User: The target is the molybdopterin synthase sulfur carrier subunit from seed plants: MDKEVITKIESDDTSSVEIKVLLFARARELAGVPDLTLKMPSGSTTQKCMDELVLKFPSLEEVRCCVVLALNEEYTTDSAIVQHRDELAIIPPISGG
The starting nanobody, numbered sequentially like the target, is: QVQLVESGGGLVQSGDSLRLSCTASGRTFDILSTGWYRQAPGKRRELVADINDDGITNYADSVKGRFTISRDNTKDTVYLQMNSLKPEDTAVYYCNALLEIGPPDYWGKGTQVTVSS

Folding the sequences together gives this model.
């Protein structure tokens, strides 16, 4: 990444959000990392976040149908809207590991 | 690993300005976003402002119009310009670096900002 130029945006730019994704158990094994940050358009659902994760890590398709999702340590559905700096946990259904 | 060093905190009067700096070192090319959180006594740590590698910024509602975050990529340094300071801005300000992939966020040790009325 070219970091030689300072970009300064004075207006509040809420067109995108960044969330932390926490991967547990089989999901962690398939992705090869325990967590990552996703940039998502503002208004994105947890389902859209999962779509993006599978694009980055195709192996996650194995568990996609079966994971439980949590936002900020509370179980959620695939239709919840993620907010800037939310933490989304991807929890496969097998006994936690 | 990334190390973050904050500077620029201090004691000021209501209405004054301060500029905080956060300089990153180590494996800085992995940093997706750098920003500032603050924690007042008895309160939860809250996001104040951050800036990502594309220059997109986010601000807490309580600081919009008064604080400006900016980045100098040639120095791996992020600045928080704090104008029109109020006593409610009194807190320890922490620099935070968020990586795209990997371990938990990196945090600085914090710098105290105290705004007297």
């Amino acid at each position: 990444m070219d970091k030689e130029v300072i970009t300064k945006i004075e207006s509040d730019d809420t067109s995108s959000v960044e969330i932390k994704v926490l991967l547990f158990a089989r999901a962690r094994e398939l992705a090869g990392v325990p967590d990552l940050t996703l940039k998502m358009p503002s208004g994105s659902t947890t389902q859209k976040c999962m779509d993006e994760l599978v694009l980055k890590f195709p192996s996650l398709e194995e568990v996609r149908c079966c994971v439980v999702l949590a936002l900020n340590e509370e179980y959620t559905t695939d239709s919840a809207i993620v907010q800037h700096r939310d933490e989304l946990a991807i929890i496969p259904p097998i006994s936690g590991g | 690993q990334v190390q973050l060093v904050e500077s620029g905190g201090g004691l000021v009067q209501s209405g004054d300005s301060l500029r905080l700096s956060c300089t990153a070192s180590g494996r800085t090319f992995d940093i997706l976003s750098t920003g500032w959180y603050r924690q007042a006594p008895g309160k939860r740590r809250e996001l104040v402002a951050d800036i990502n590698d594309d220059g997109i910024t986010n601000y807490a509602d309580s600081v919009k119009g008064r604080f400006t975050i900016s980045r100098d990529n040639t120095k791996d340094t992020v600045y928080l310009q704090m104008n029109s300071l109020k006593p409610e801005d009194t807190a320890v300000y922490y620099c935070n670096a968020l990586l795209e992939i990997g371990p938990p966020d990196y945090w600085g040790k914090g710098t105290q900002v105290t705004v007297s009325s």

Advisor: Every structure and binding effect discussed here is a computational prediction, not a measurement.

User: The binder's Asn58, in CDR2, hydrogen-bonds to and rests against the target's His84. With N58Y, would the binder hold on more firmly?

Advisor: Yes, more firmly in the prediction, so this variant becomes the template for further substitutions. Tyr58 still rests on His84 and hydrogen-bonds to the target's Ser16 backbone, which its greater length probably brings within reach. The pose shifts, and the binder's Ser33 switches from the target's Glu18 to Arg85.

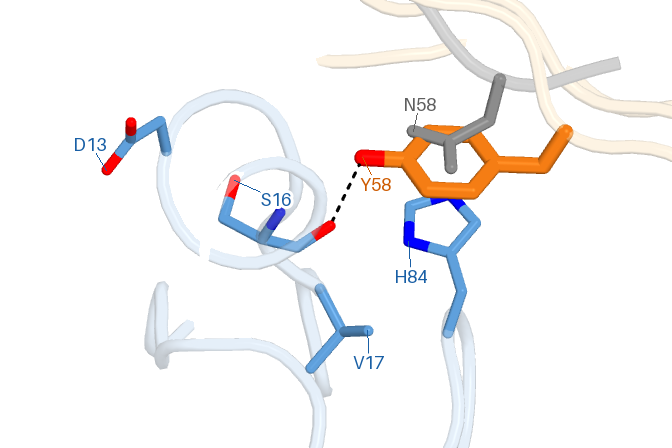
N58Y near target Ser16 and His84, with the old side chain gray, the new one orange and target residues blue. Here and below, any dashes link polar atoms that lie close in one sampled model; only those that persist from model to model count as bonds in the text.

User: Gly102, in CDR3, makes backbone hydrogen bonds to the target's Lys20 and Asp35. Say we introduce G102V. Gain, loss or no real change?

Advisor: A predicted loss, so the template stays. Val102 touches target Val33, but those bonds disappear, as does the backbone pairing of binder Glu100 with target Thr37. The loop may need glycine's flexibility to lie against the target.

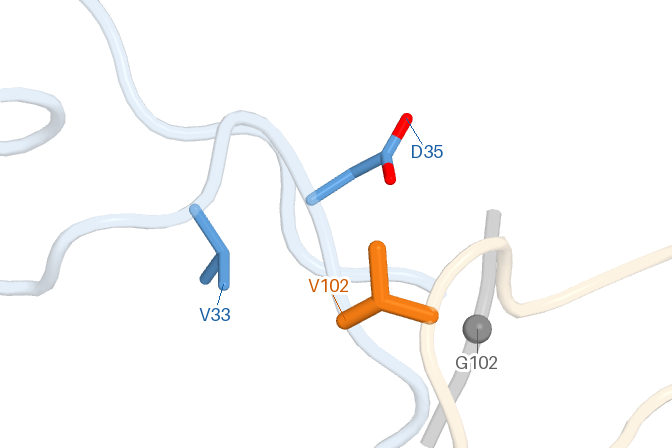
G102V with target Val33 and Asp35.

User: Leu98, in CDR3, sits against the target's Lys20, Thr37 and Arg85. Is L98F harmful or helpful?

Advisor: Very harmful, as modelled. No reliable binding arrangement emerges. The space among those side chains may suit leucine's shape better than a rigid ring.

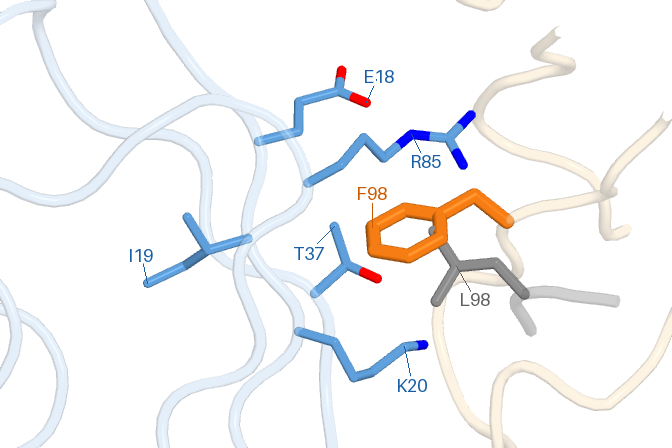
L98F with target Lys20, Thr37 and Arg85.

User: Asp50, in CDR2, hydrogen-bonds to the target's His84 and forms a salt bridge with Arg85. Would D50E tighten the hold?

Advisor: No, the predicted hold is far weaker, and the binder's placement becomes uncertain. The charge is unchanged, which suggests that the acid must also be the right length to meet both partners.

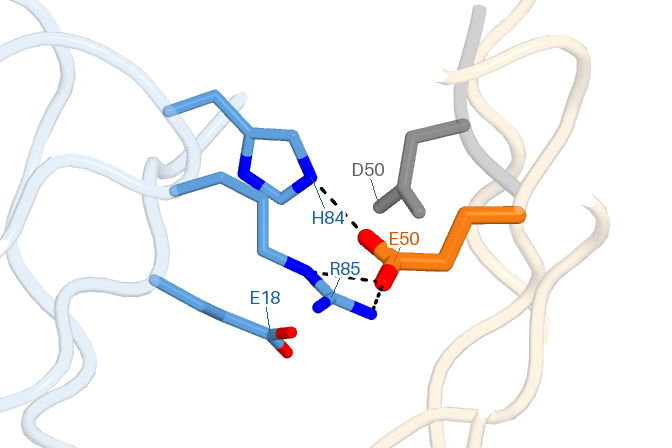
D50E with target His84 and Arg85.

User: Say we make L98I+G102N, replacing the leucine against target Lys20, Thr37 and Arg85 and the glycine bonded to Lys20 and Asp35. Gain or loss?

Advisor: A large predicted loss, with no dependable model of the complex. Isoleucine branches closer to the backbone than leucine, and asparagine is less flexible than glycine; either could be responsible.

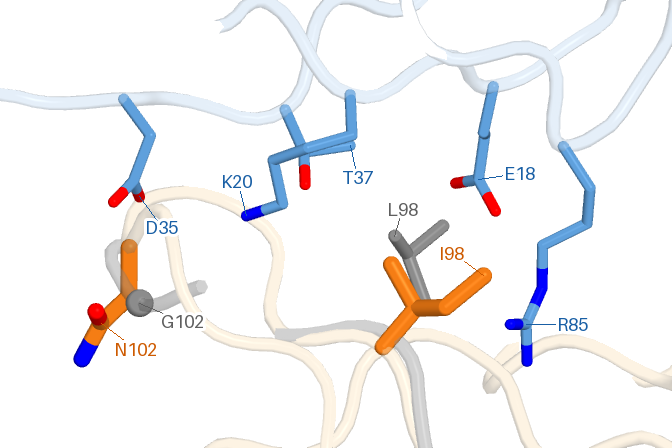
L98I+G102N with target Lys20, Asp35, Thr37 and Arg85.

User: In CDR3, Asn96 hydrogen-bonds to target Arg85, Gly102 bonds to Lys20 and Asp35, and Pro103 grazes Asp35. Does N96Q+G102H+P103K harm or help?

Advisor: It is predicted to harm greatly, leaving no trustworthy pose. Replacing both glycine and proline could reshape the loop, and glutamine may overreach Arg85, but these effects cannot be separated.

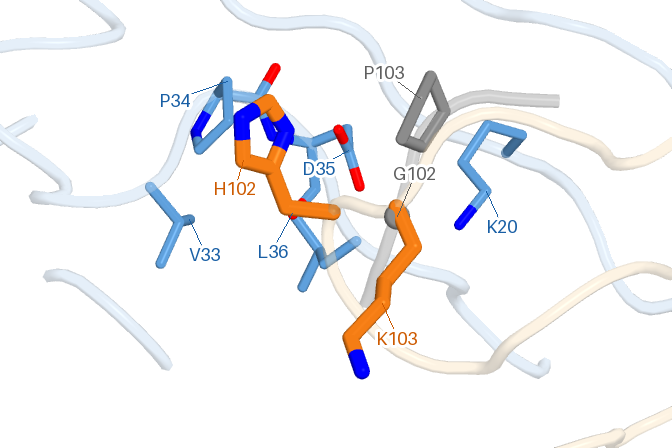
G102H and P103K with target Lys20, Val33 and Asp35.

User: Tyr58 contacts target Ser16 and His84, while Ile101 in CDR3 only brushes Lys20, Asp35 and Leu36. Would Y58N+I101T bind more firmly?

Advisor: No, less firmly by prediction, and its position on the target is unclear. Undoing the earlier tyrosine gain is a likely cause, though Thr101 may contribute.

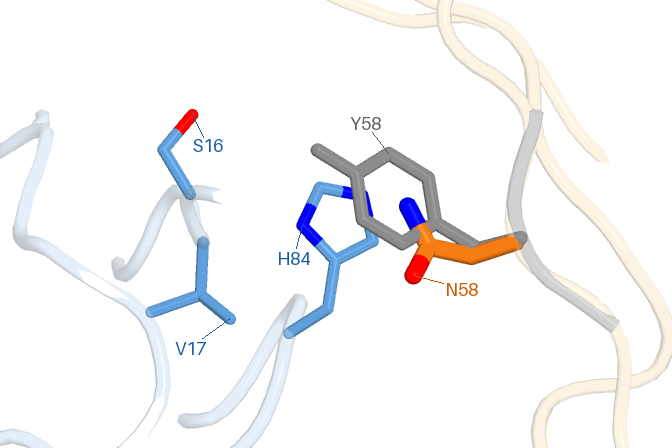
Y58N with target Ser16, Val17 and His84.

User: Asn96 bonds to target Arg85, Glu100 pairs backbones with Thr37, and Gly102 bonds to Lys20 and Asp35. Say we try N96Q+E100I+G102I. What happens to binding?

Advisor: A large computed loss, without a credible pose. This fits a need for glycine at binder position 102, although the other substitutions could matter as much.

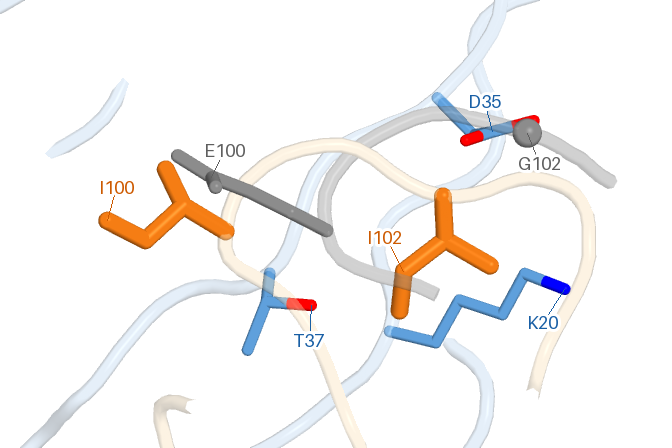
G102I and E100I with target Lys20, Asp35 and Thr37.

User: In CDR2, Asp54 grazes target Lys39 and Tyr59 has no stable contact; in CDR3, Ala97 grazes Arg85. Is D54E+Y59W+A97L harmful or helpful?

Advisor: Helpful, according to the prediction, and it becomes the template. The longer Glu54 reaches Lys39 for a salt bridge. Trp59 lies across target Glu10, Ser11 and Asp12 and pairs backbones with Glu10, while binder Thr57 pairs with Asp12. Leu97 remains marginal. The wider CDR2 contact plausibly helps, but no single substitution can take the credit.

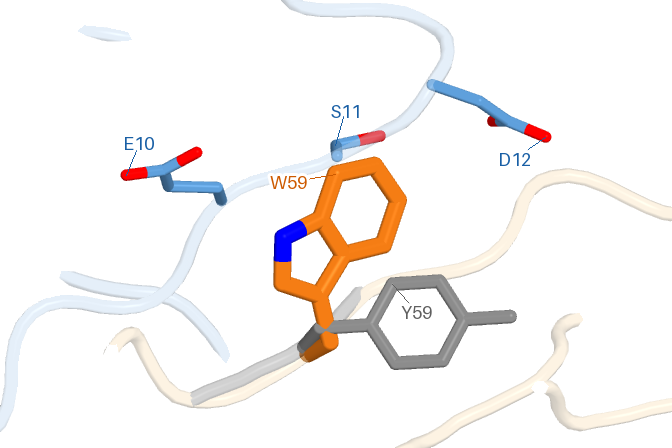
Y59W with target Glu10, Ser11 and Asp12.

User: Tyr58 now touches target Ile9, Ser11, Ser16 and His84, and Trp59 covers Glu10 to Asp12. Would Y58N+W59Y strengthen the hold?

Advisor: No, the modelled hold is far weaker, with no convincing placement. Shrinking both side chains probably removes much of the packing along this stretch of the target.

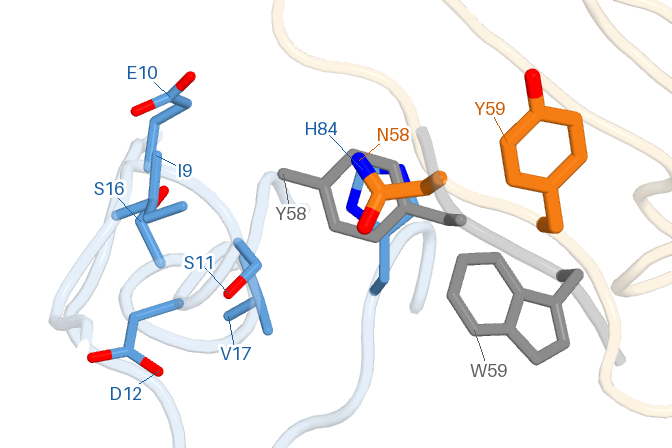
Y58N+W59Y with target Ile9 to Asp12, Ser16 and His84.

User: Say we make D50Q, at the aspartate that engages target His84 and Arg85. Gain, loss or neither?

Advisor: A large predicted loss, and the docking is unresolved. Glutamine cannot form the salt bridge and is as long as the glutamate that also fares poorly, so a short acid appears to fit best.

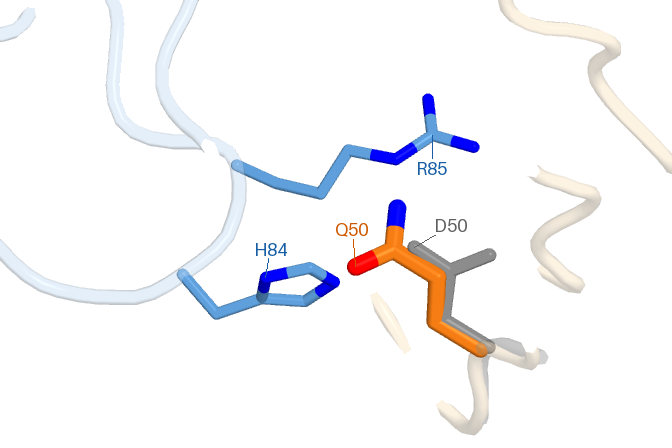
D50Q with target His84 and Arg85.

User: Leu32, in CDR1, rests on target Thr37, and Trp59 lies along Glu10 to Asp12. Does L32V+W59Y harm or help?

Advisor: It is predicted to help, and becomes the template. Val32 touches both Glu18 and Thr37 of the target, and binder Pro104 meets target Leu22. Tyr59 has no lasting contact, and binder Thr57 lets go of Asp12. Valine's fit may outweigh those losses, though it is not isolated. Tryptophan is evidently dispensable here.

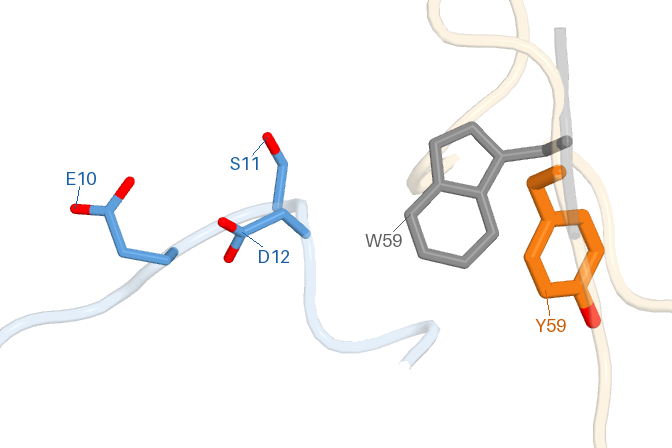
W59Y with target Glu10, Ser11 and Asp12.

User: Neither Phe29, in CDR1, nor Tyr59 keeps steady contact with the target. With F29S+Y59W, would the binder hold more firmly?

Advisor: Yes, more firmly as computed, making this the template. Trp59 regains its packing on target Glu10 to Asp12 and its backbone pairing with Glu10. Ser29 stays out of the interface, so tryptophan's broad ring is the more visible explanation, but an indirect effect of serine remains possible.

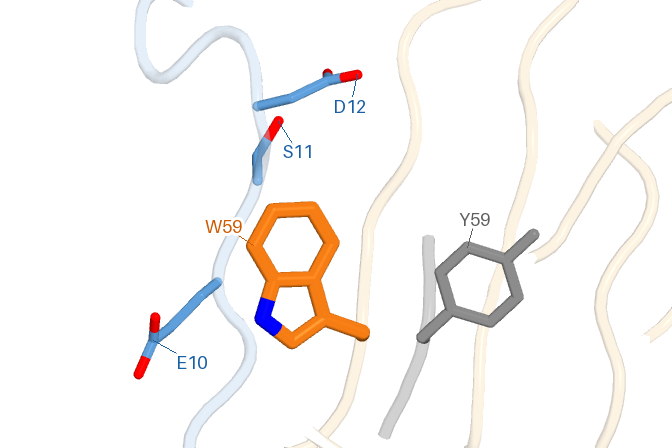
Y59W beside target Glu10, Ser11 and Asp12.

User: Ser33, in CDR1, hydrogen-bonds to target Arg85, Glu54 pairs with Lys39, and Ile56, in CDR2, rests on Asp13. Say we introduce S33W+E54M+I56H. Gain or loss?

Advisor: A large predicted loss. Trp33 contacts target Glu18 and His84 instead, Met54 and His56 find no steady partners, and the pose shifts, breaking the bond from binder Tyr37 to Arg85. Bulk at position 33 and the missing salt bridge could both contribute.

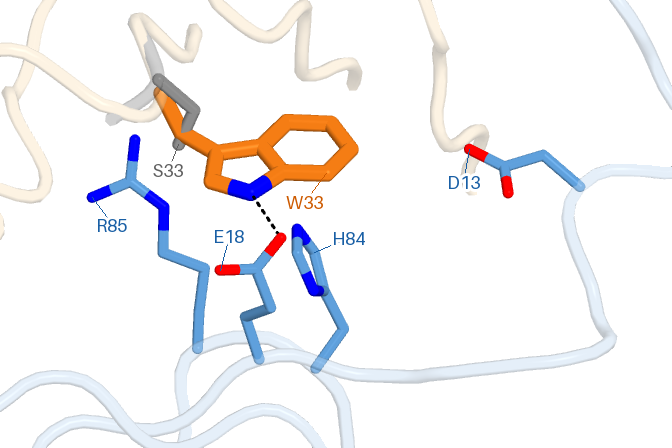
S33W with target Asp13, Glu18, His84 and Arg85.

User: Leu97 makes only glancing contact with target Arg85. Is L97E harmful or helpful?

Advisor: Harmful, in the prediction. Glu97 forms no salt bridge with Arg85 and remains just as peripheral, while binder Glu100 gains a backbone bond to target Lys20. The contacts do not explain the decline.

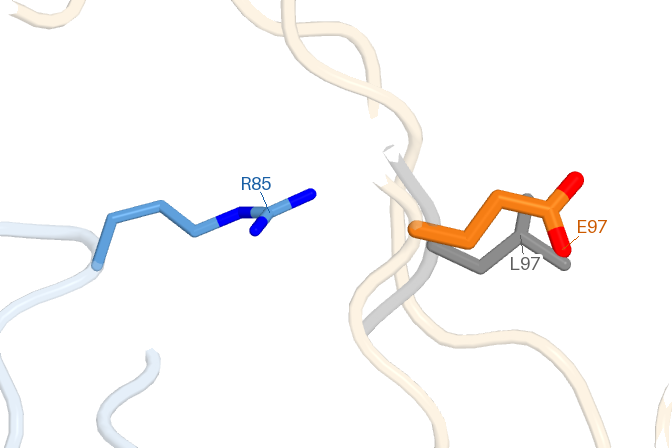
L97E with target Arg85.

User: Asp50 holds target His84 and Arg85, and Leu98 sits against Lys20, Thr37 and Arg85. Would D50G+L98E bind more firmly?

Advisor: No, far less firmly as modelled, with no reliable pose. An acid at 98 might seem suited to the nearby positive charges, but the variant gives up both aspartate's bonds and leucine's nonpolar packing.

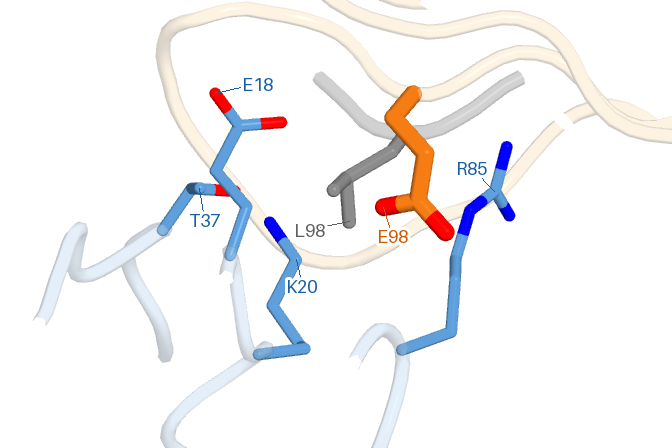
L98E with target Lys20, Thr37 and Arg85.

User: Tyr58 contacts target Ile9, Ser11, Ser16 and His84, and Glu100 pairs backbones with Thr37. Say we make Y58L+E100Y. Gain, loss or no real change?

Advisor: A large computed loss. Tyr100 preserves the backbone pairing, but Leu58 keeps only His84. The pose shifts, and binder Trp59 loses its packing on target Glu10. The contacts point toward position 58, without clearing Tyr100.

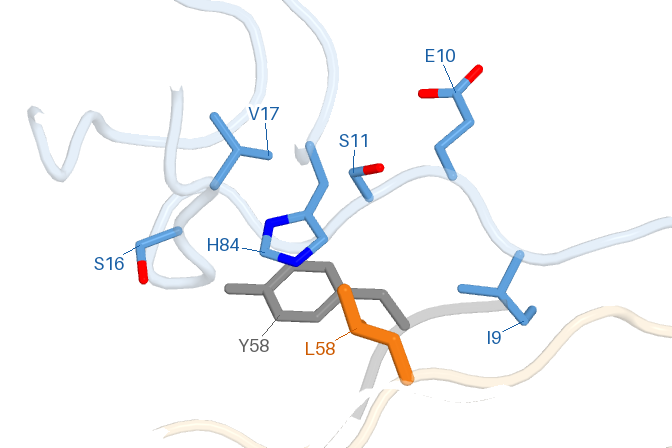
Y58L with target Ile9, Ser11, Ser16 and His84.

User: On this template, Tyr58 has those same partners and Trp59 covers target Glu10 to Asp12. Does Y58N+W59Y harm or help here?

Advisor: It is again predicted to harm greatly. Asn58 contacts only His84, Tyr59 disengages, and binder Ser33 swings from target Arg85 back to Glu18, as in the starting design. This suggests that the larger pair helps set the binder's whole orientation.

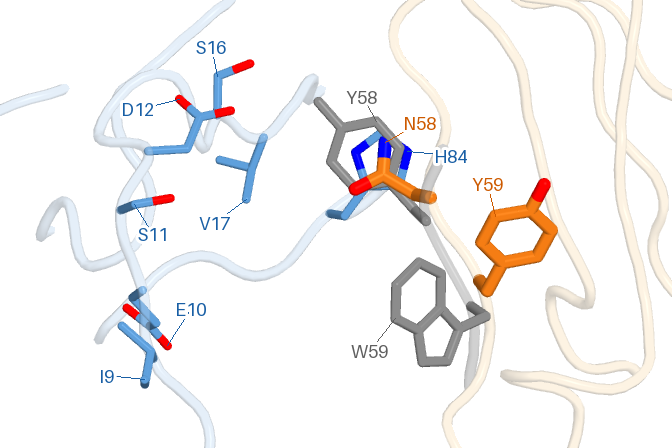
Y58N+W59Y beside target Ile9 to Asp12, Ser16 and His84.

User: Thr34, in CDR1, grazes target Arg85; Asn52, in CDR2, hydrogen-bonds to Glu18; and Tyr58 spans Ile9, Ser11, Ser16 and His84. Would T34Y+N52A+Y58F hold more firmly?

Advisor: No, far less firmly by prediction. Tyr34 stays marginal and Ala52 loses Glu18. Phe58 keeps only His84, lacking the hydroxyl that could bond to Ser16. The lost hydrogen bonds are a plausible cause, though their shares are unknown.

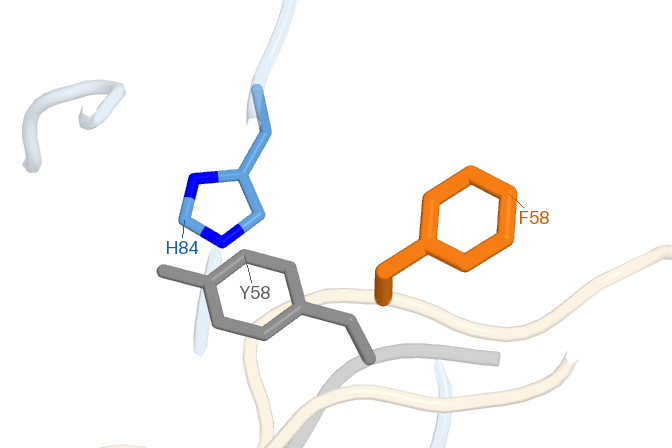
Y58F with target His84.

User: Which design is best overall, and what does this target want?

Advisor: The best carries F29S+L32V+D54E+Y58 and 59 changes from the improving variants, in full F29S+L32V+D54E+N58Y+Y59W+A97L. It is predicted to bind far better than the start, with a confidently modelled interface: QVQLVESGGGLVQSGDSLRLSCTASGRTSDIVSTGWYRQAPGKRRELVADINDEGITYWADSVKGRFTISRDNTKDTVYLQMNSLKPEDTAVYYCNLLLEIGPPDYWGKGTQVTVSS

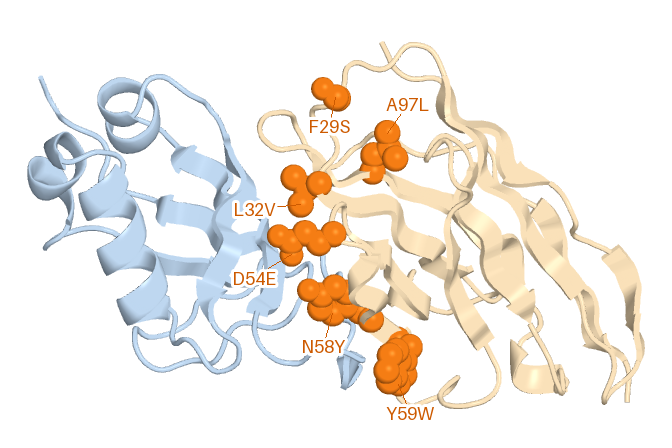
The final complex, with the target pale blue, the binder pale orange and side chains that differ from the start as orange spheres.

The predictions favor an interface centered on the target's His84 and Arg85. These are best met by a short acid at binder position 50, supported by hydrogen bonds to Arg85 from Ser33, Tyr37 and Asn96.

On one side, they favor tyrosine at binder position 58, with a ring for His84 and a hydroxyl for the Ser16 backbone, and probably tryptophan at 59 along target Glu10 to Asp12. On the other, they favor Leu98 against target Lys20, Thr37 and Arg85, and a flexible Gly102 that lets the CDR3 backbone bond to Lys20, Asp35 and Thr37. Binder Val32, Asn52 and Glu54 offer packing, a hydrogen bond and a salt bridge around target Glu18 and Lys39, though their individual value is unresolved.

The predictions argue against lengthening or neutralizing Asp50, reshaping Leu98, adding a side chain at 102, replacing Tyr58, or placing an acid at 97 merely because an arginine is near.